Mutating a minibinder against a Trichonephila C2 domain-containing protein

The target is a C2 domain-containing protein from Trichonephila, possibly a single domain of it.

Target sequence: MGRIFFVVYYENQEEKLHLFIKEVAFIQGRTGVTKIRNPFIRIYLLPQGKIFATTKVHFETLSPEYNEKFSEKILYHELEKTFLRFLLCDKMDDETYVSFGHVTVPLTEKNMRRNKMTWRDFERH

Starting binder sequence: QASASSMSKEELLEQLQENLREYREARAEYARENGGSGSSENSPSSDRSFIRALLEFLRSFLADNQ

Predicted complex (target, then binder):
């Protein structure tokens, strides 16, 4: 469905989770044809179900480059119980969108390597 | 945080260069698996954008680690 490239890092001093989203590459077009999309990403903290961030919508592309940085306060103790869930969404019109892919990343020390771009592959719903 | 503040600028640049290589390989591998021939891996705009974006994300740690 597409590969997301990102950095996630926890800043102990400020107790902030930082997320940088570089791009999503090779997004699958609408309905299995090479139809273009208007992709954006919604990011949730699980199991809380709280929205962490939403990227800007990129129009008419299957390889959006976001280059967006987000940060939110989260206590270190809560971090161990928390997952980042990325929802890959397609803006259909001004008021509607569909989610067509997902990936969930545990917030473990292994997955939060400072200063290092990493990647995960979106899965079909 | 102590480990990040002990890293020299040269060491950080070396890590960024290795990470760029890994990023290129990850993009190319995904392109091959999903019907591409790896041709999009040589996008100069994407490479420059990677370096600039990651350096800007890291700038608070390099230039003004206070």
């Amino acid at each position: 469905m597409g590969r997301i490239f990102f950095v996630v890092y926890y800043e102990n001093q400020e107790e902030k989770l930082h997320l940088f989203i570089k791009e999503v590459a090779f997004i699958q077009g609408r309905t299995g044809v090479t139809k273009i999309r208007n992709p954006f990403i919604r990011i949730y903290l699980l199991p809380q179900g709280k929205i962490f961030a939403t990227t800007k919508v990129h129009f008419e592309t299957l390889s959006p480059e976001y280059n967006e940085k987000f940060s939110e306060k989260i206590l270190y103790h809560e971090l161990e119980k928390t997952f980042l869930r990325f929802l890959l969404c397609d803006k259909m019109d001004d008021e509607t969108y569909v989610s067509f892919g997902h990936v969930t990343v545990p917030l473990t020390e292994k997955n939060m390597r400072r200063n290092k771009m990493t990647w995960r592959d979106f899965e079909r719903h | 945080q102590a480990s990040a503040s002990s890293m020299s600028k040269e060491e950080l640049l070396e890590q960024l260069q290795e990470n760029l290589r890994e990023y290129r390989e990850a993009r190319a591998e995904y392109a091959r698996e999903n019907g591409g021939s790896g041709s999009s891996e040589n996008s100069p705009s994407s490479d420059r954008s990677f370096i600039r974006a990651l350096l800007e994300f890291l700038r608070s740690f390099l230039a003004d680690n206070q």

Every structure and outcome described here is predicted, and none comes from a measurement.

1. The first variant carries F57Y, in the binder's second helix, where Phe57 rests against target Val7, His18, Phe20 and Lys69. Predicted binding is weaker, and the starting design remains the parent sequence. The variant cannot be placed reliably on the target, so its contacts are unknown. The added hydroxyl may be hard to accommodate in this particular binder.

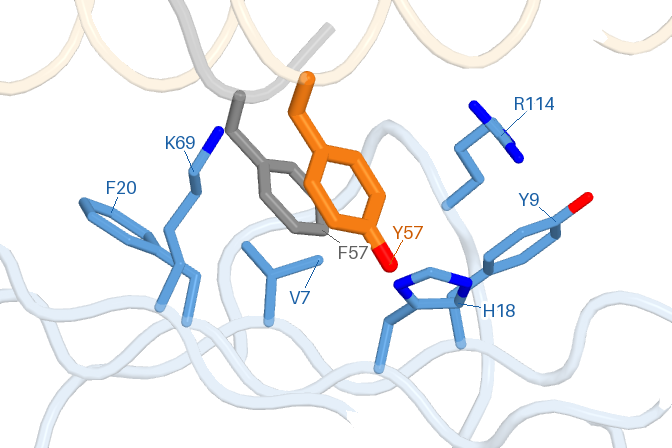
F57Y, with the old side chain in gray, the new one in orange, and target Val7, Tyr9, His18, Phe20, Lys69 and Arg114 in blue. These views use one predicted model apiece and draw its polar contacts as dashes; only those that persist from model to model count as bonds in the text.

2. A26V enlarges a first-helix alanine that touches target Phe5 and Trp119 and hydrogen bonds through its backbone to target Arg3. The mutation is computed to be unfavorable and is dropped. Val26 still meets both rings, but the bond to Arg3 disappears, as does one from binder Tyr30 to target Met1. A branched side chain probably keeps the helix from sitting as closely.

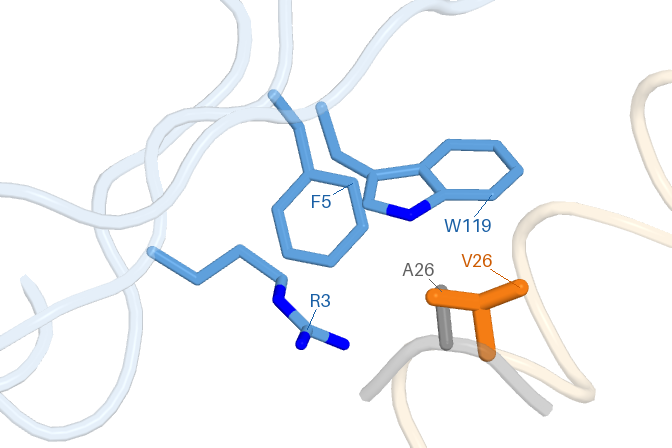
A26V beside target Arg3, Phe5 and Trp119.

3. M7L changes a methionine in the binder's N-terminal loop that has no lasting contact with the target. Computed binding is essentially unchanged, and the parent sequence stands. Leu7 finds no regular partner either, which likely explains why the exchange matters little.

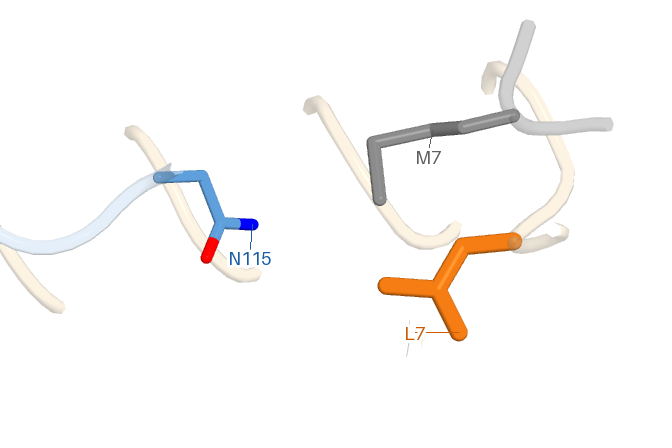
M7L with target Asn115.

4. Q1E puts a negative charge on the binder's first residue, where glutamine does not engage the target. The predicted effect is neutral, and the mutation is not kept. Glu1 also stays out of the interface.

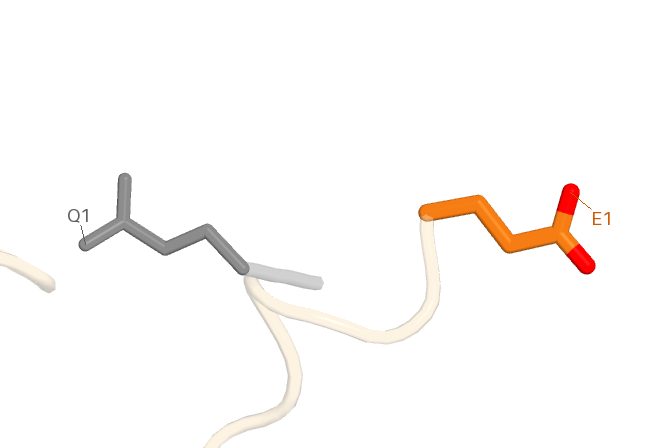
Q1E, with the old binder overlaid on the new pose and no target residue near enough to draw.

5. R27K replaces a first-helix arginine that lies against target Phe5, Glu23 and Phe26 and forms a salt bridge with Glu23. Predicted binding stays about level, so Arg27 remains. Lysine preserves the salt bridge and the Phe5 contact but lets go of Phe26, while binder Tyr23 and Ser46 gain hydrogen bonds to target Lys22 and Glu65, respectively. Either positive side chain seems able to serve here.

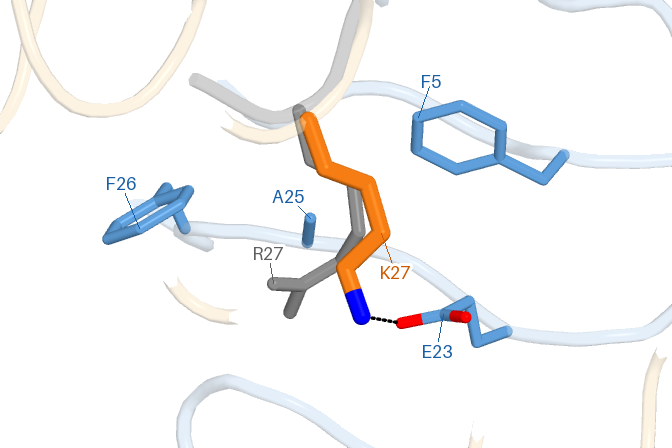
R27K among target Phe5, Glu23, Ala25 and Phe26.

6. E22R, Y23F and Y30I alter the first helix together. Binder Glu22 pairs with target Lys116 and touches Trp119, while binder Tyr23 touches target Phe5 and hydrogen bonds to Glu23. Binder Tyr30 bonds to the backbone of target Met1 and Gly2 and lies against Arg3, Phe26 and Asp121. Computed binding goes down sharply, and the variant is discarded. No dependable binding arrangement emerges. Reversing a charge beside Lys116 and removing both tyrosine hydroxyls could each contribute, but their effects cannot be separated.

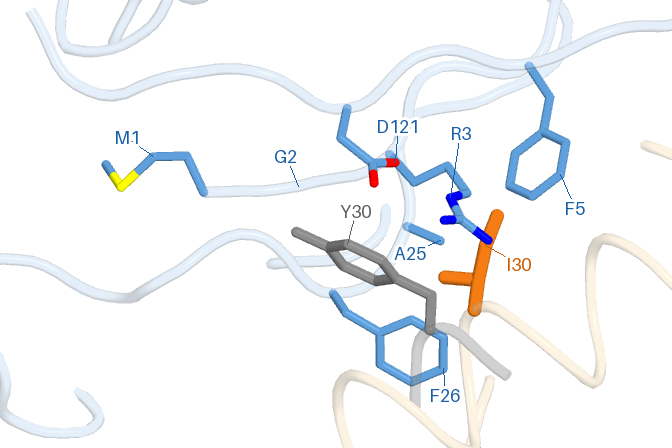
Y30I, with the variant overlaid on the earlier pose, beside target Met1, Gly2, Arg3, Phe5, Ala25, Phe26 and Asp121.

7. E22K, Y30V and F50P change the binder's partner for target Lys116, its tyrosine at the target's N-terminus, and a second-helix phenylalanine that touches target Met117. The combination is expected to hurt and is not adopted. Its position on the target is uncertain. Charge repulsion, valine's short reach and proline's tendency to break helices are all plausible causes.

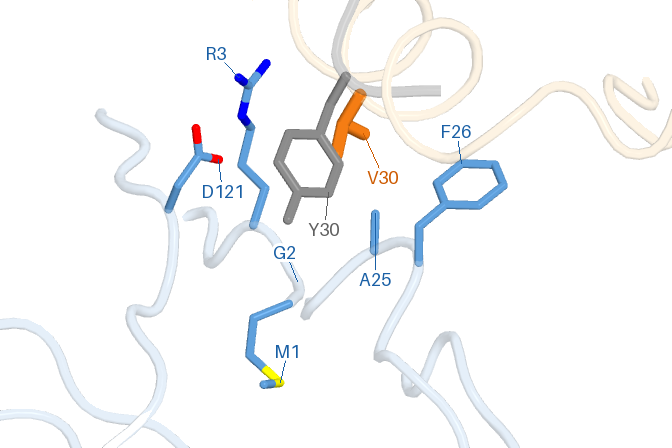
Y30V with target Met1, Gly2, Arg3, Ala25, Phe26 and Asp121.

8. Q1D substitutes aspartate for the binder's terminal glutamine, which has no stable target partner. Computed binding is about the same, and the parent sequence is retained. Asp1 forms no lasting contact, suggesting again that this end lies too far from the target to matter.

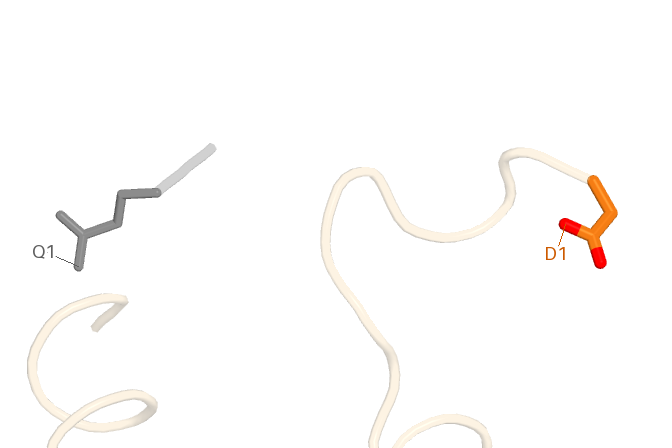
Q1D, with the old binder overlaid on the new pose and no target residue within drawing range.

9. N19Y replaces a first-helix asparagine that touches target Lys116 and Met117 and hydrogen bonds to the Met117 backbone. The mutation is computed to be neutral and is left behind. Tyr19 reaches target Val7 and bonds to the backbone of target Arg114 and Asn115, but binder Glu22 loses its salt bridge and its contact with target Trp119. The gains and losses appear to cancel.

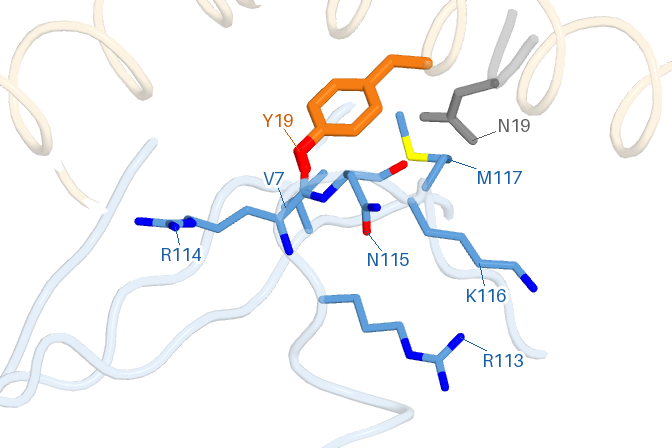
N19Y near target Val7, Arg113, Arg114, Asn115, Lys116 and Met117.

10. E22D, Y23F and A31D all fall in the first helix. They shorten the acid paired with target Lys116, remove the hydroxyl bonded to target Glu23, and put a charge where alanine touches target Phe26. Predicted binding is weaker, so the parent sequence stays. Without a trustworthy model of the complex, the cause is open: polar links may be lost, or aspartate may suit the aromatic neighbor poorly.

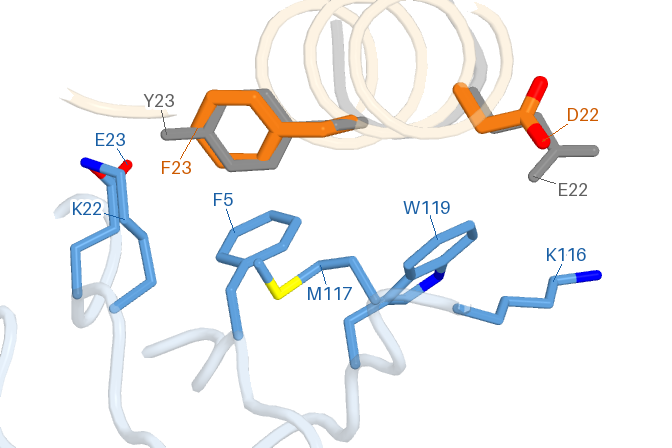
Y23F and E22D with target Phe5, Lys22, Glu23, Lys116, Met117 and Trp119.

11. F57T puts a small polar residue in place of the second-helix ring that meets target Val7, His18, Phe20 and Lys69. Computed binding goes down, and the mutation is rejected. Thr57 makes no persistent contact, the binder shifts, and its Glu22 leaves target Trp119. Threonine is probably too short to reach the strand surface that the ring covers.

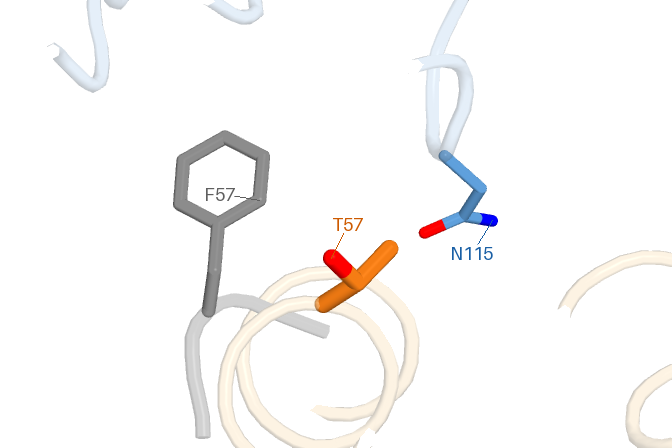
F57T and target Asn115, with the old binder overlaid on the new pose.

12. This variant combines Q1D at the N-terminus, E33R in the first helix, and S49R and D64E in the second. Binder Ser49 grazes target Lys22, Glu65 and Asn67, and the other three residues have no regular contacts. The set is computed to be favorable and becomes the parent sequence. Binder Glu64 now touches target Glu11 and binder Arg33 approaches target Arg3, although both pair like charges. Binder Arg49 only brushes target Glu65, and Asp1 stays free. A new salt bridge from binder Glu29 to target Arg3 may account for the gain, but no single mutation can be credited.

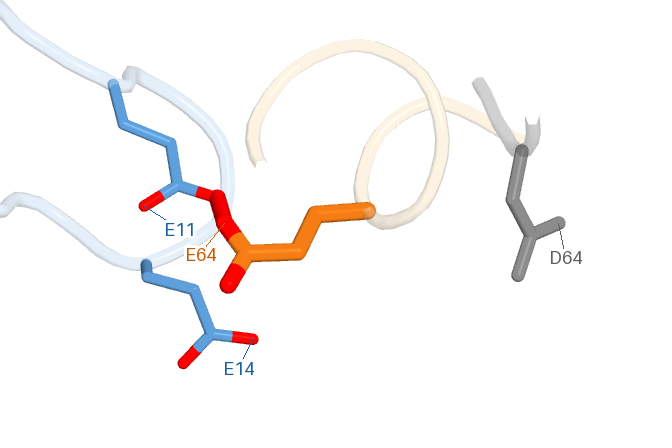
D64E near target Glu11 and Glu14, with the old binder overlaid on the new pose.

13. F57Y is made in the new parent sequence, where binder Phe57 still contacts target Val7, His18, Phe20 and Lys69. The mutation is expected to hurt and is not carried forward. Tyr57 holds Val7 and Phe20 but loses His18 and Lys69. A new hydrogen bond from binder Ser60 to target Lys69 apparently fails to compensate.

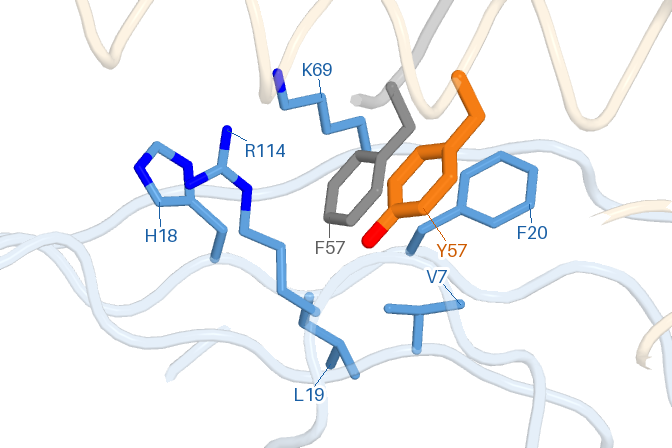
F57Y with target Val7, His18, Leu19, Phe20, Lys69 and Arg114.

14. G36I adds a hydrophobic side chain to the loop between the binder's helices, where glycine makes no sustained contact. Predicted binding is stronger, and Ile36 joins the parent sequence. It settles against target Phe26, probably helping to shield that ring from water. Farther away, binder Leu54 gains contact with target Phe20, and binder Ser60 bonds to target Lys69.

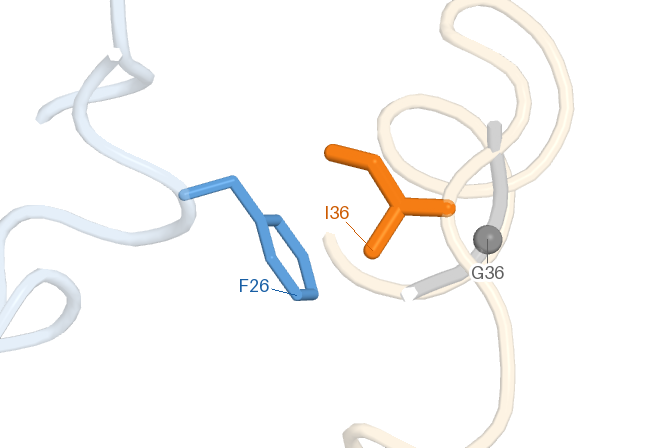
G36I beside target Phe26.

15. F57Y is now made with Ile36 present, in a binder whose Phe57 touches target Val7, His18, Leu19, Phe20 and Lys69. Computed binding goes up, and the mutation is kept. Tyr57 retains Lys69 along with Val7 and Phe20. Binder Arg49 forms a salt bridge with target Glu65, and binder Ala53 and Phe61 gain contacts with target Lys22 and Lys69, respectively. Only G36I distinguishes this sequence from variant 13, so the loop mutation may seat the binder in a way that accommodates the hydroxyl. A mutation's predicted effect can thus depend on a distant position.

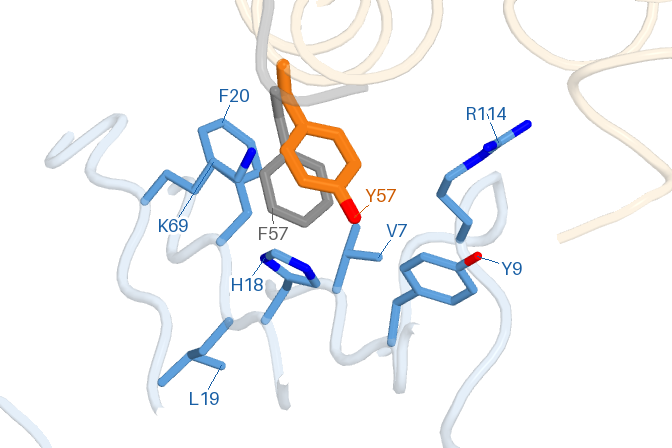
F57Y among target Val7, Tyr9, His18, Leu19, Phe20, Lys69 and Arg114.

16. A4E changes an N-terminal loop residue that skims target Arg114, while Y57D, L58Q and F61E make the second helix more polar. On the target, Val7, Phe20 and Lys69 meet binder Tyr57; Arg114 and Asn115 meet binder Leu58; and Tyr9, His18, Lys69 and Arg114 meet binder Phe61. The variant is computed to be unfavorable and is set aside. Asp57 bonds to Tyr9 and pairs with Lys69, and Gln58 bonds to Asn115, but neither new glutamate engages the target. The polar links probably do not repay the lost nonpolar contact.

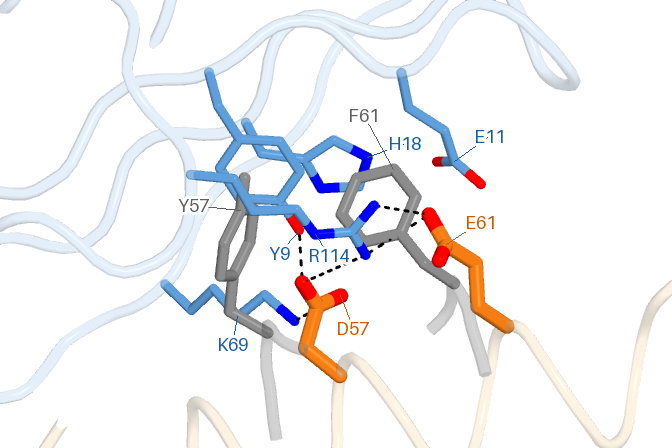
Y57D and F61E near target Tyr9, Glu11, His18, Lys69 and Arg114, with the old binder overlaid on the new pose.

17. E22W replaces the first-helix glutamate paired with target Lys116. It comes with L58H and F61Q, at second-helix positions that together cover target Tyr9, His18, Lys69, Arg114 and Asn115. Predicted binding is much weaker, and the parent sequence is unchanged. Trp22 lies against target Met117 and Trp119 and bonds to the Met117 backbone, His58 bonds to Asn115, and Gln61 keeps only Tyr9, with a hydrogen bond. Losing the salt bridge and hydrophobic coverage may outweigh these bonds, though the contacts do not fully explain so large a drop.

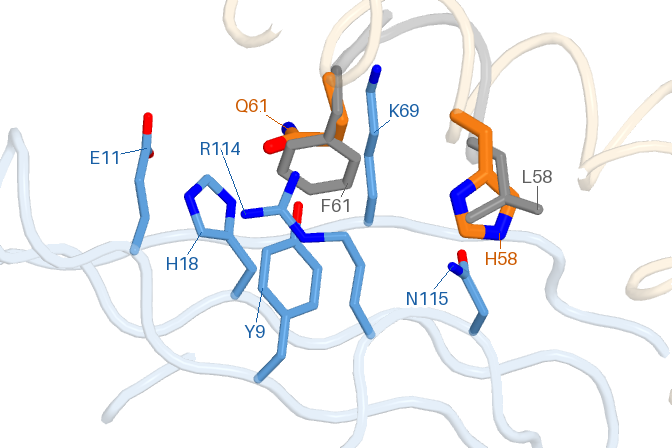
F61Q and L58H with target Tyr9, Glu11, His18, Lys69, Arg114 and Asn115.

18. M7I in the N-terminal loop accompanies D47G and F61L in the second helix. Binder Met7 lightly touches target Arg114 and Asn115, binder Asp47 has no consistent partner, and binder Phe61 meets target Tyr9, His18, Lys69 and Arg114. The combination is expected to help, and all three mutations enter the parent sequence. Leu61 keeps the ring's partners, suggesting that an aliphatic side chain suffices, while Ile7 only grazes Asn115 and Gly47 stays clear. Binder Ser39 and Leu54 gain contacts with target Phe26 and Phe20, and binder Glu64 pairs with target Lys16, although binder Arg49 loses its salt bridge. The benefit may come from these wider adjustments and cannot be assigned to one mutation.

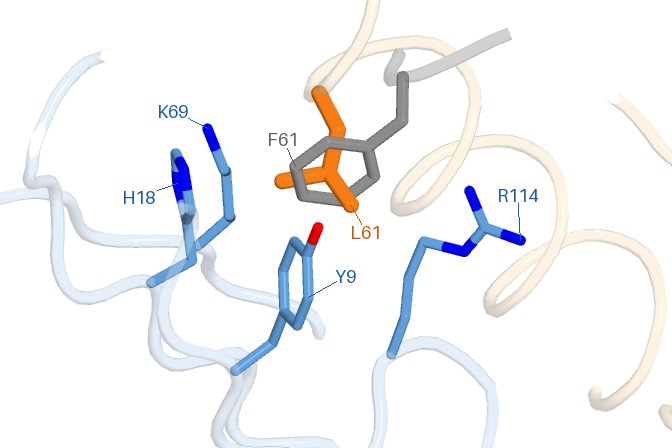
F61L beside target Tyr9, His18, Lys69 and Arg114.

19. N19H in the first helix is combined with A53Q, Y57R and L58F in the second. Binder Asn19 bonds to the backbone of target Asn115 and Met117, and binder Ala53 touches target Lys22. Binder Tyr57 meets target Val7, Phe20 and Lys69 and bonds to the Arg114 backbone, while binder Leu58 rests on target Arg114 and Asn115. Computed binding goes down steeply, and the variant is dropped. His19 loses the backbone bonds, Arg57 retains only Val7, and Phe58 disengages. These losses likely overwhelm a new hydrogen bond from binder Gln53 to target Asn67.

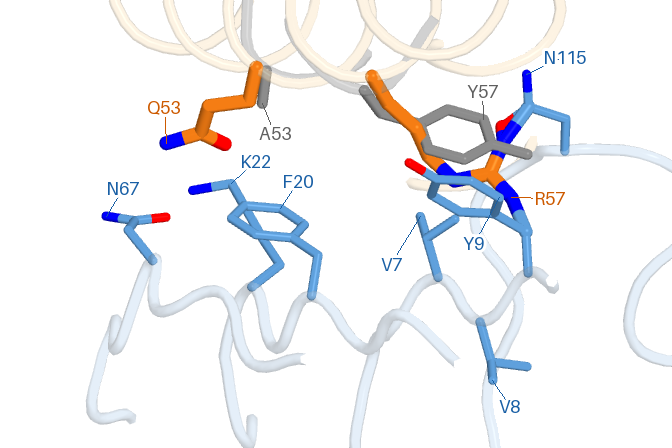
Y57R and A53Q near target Val7, Val8, Tyr9, Phe20, Lys22, Asn67 and Asn115, with the old binder overlaid on the new pose.

The best design overall is variant 18, with predicted binding far stronger than that of the starting binder. It carries Q1D, M7I, E33R, G36I, D47G, S49R, F57Y, F61L and D64E.

Final binder sequence: DASASSISKEELLEQLQENLREYREARAEYARRNGISGSSENSPSSGRRFIRALLEYLRSLLAENQ

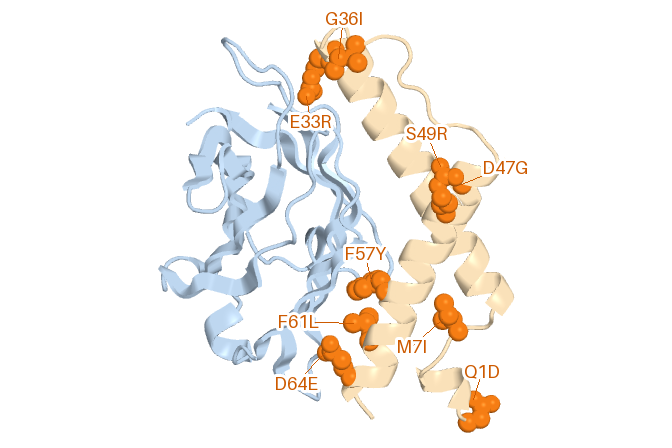
The final complex, with the target in pale blue, the binder in pale orange, and side chains that differ from the start as orange spheres.

The predictions favor a binder that covers the nonpolar side chains on the target's strands and matches the polar groups around them. On the first helix, this means a small Ala26 against target Phe5 and Trp119, and arginine or lysine at position 27 for target Glu23. It also appears to mean keeping binder Asn19 and Tyr30 for their bonds to the target backbone, Glu22 for target Lys116, and Tyr23 for target Glu23. Tyrosine is tolerated at position 19, and the evidence for positions 22, 23 and 30 comes only from combined mutations. In the connecting loop, a hydrophobic Ile36 is favored against target Phe26.

On the second helix, the predictions favor an aromatic ring at position 57 over target Val7 and Phe20, with tyrosine preferred to phenylalanine only once Ile36 is present. Leucines at positions 58 and 61 suit the adjoining surface, and binder Glu64 complements target Lys16 and Lys69. Single mutations at binder positions 1 and 7 make little computed difference. The predictions argue against valine at position 26, threonine at position 57, and combinations that strip the first helix of its polar links or trade the second helix's hydrophobic face for polar and charged side chains, even when new hydrogen bonds form.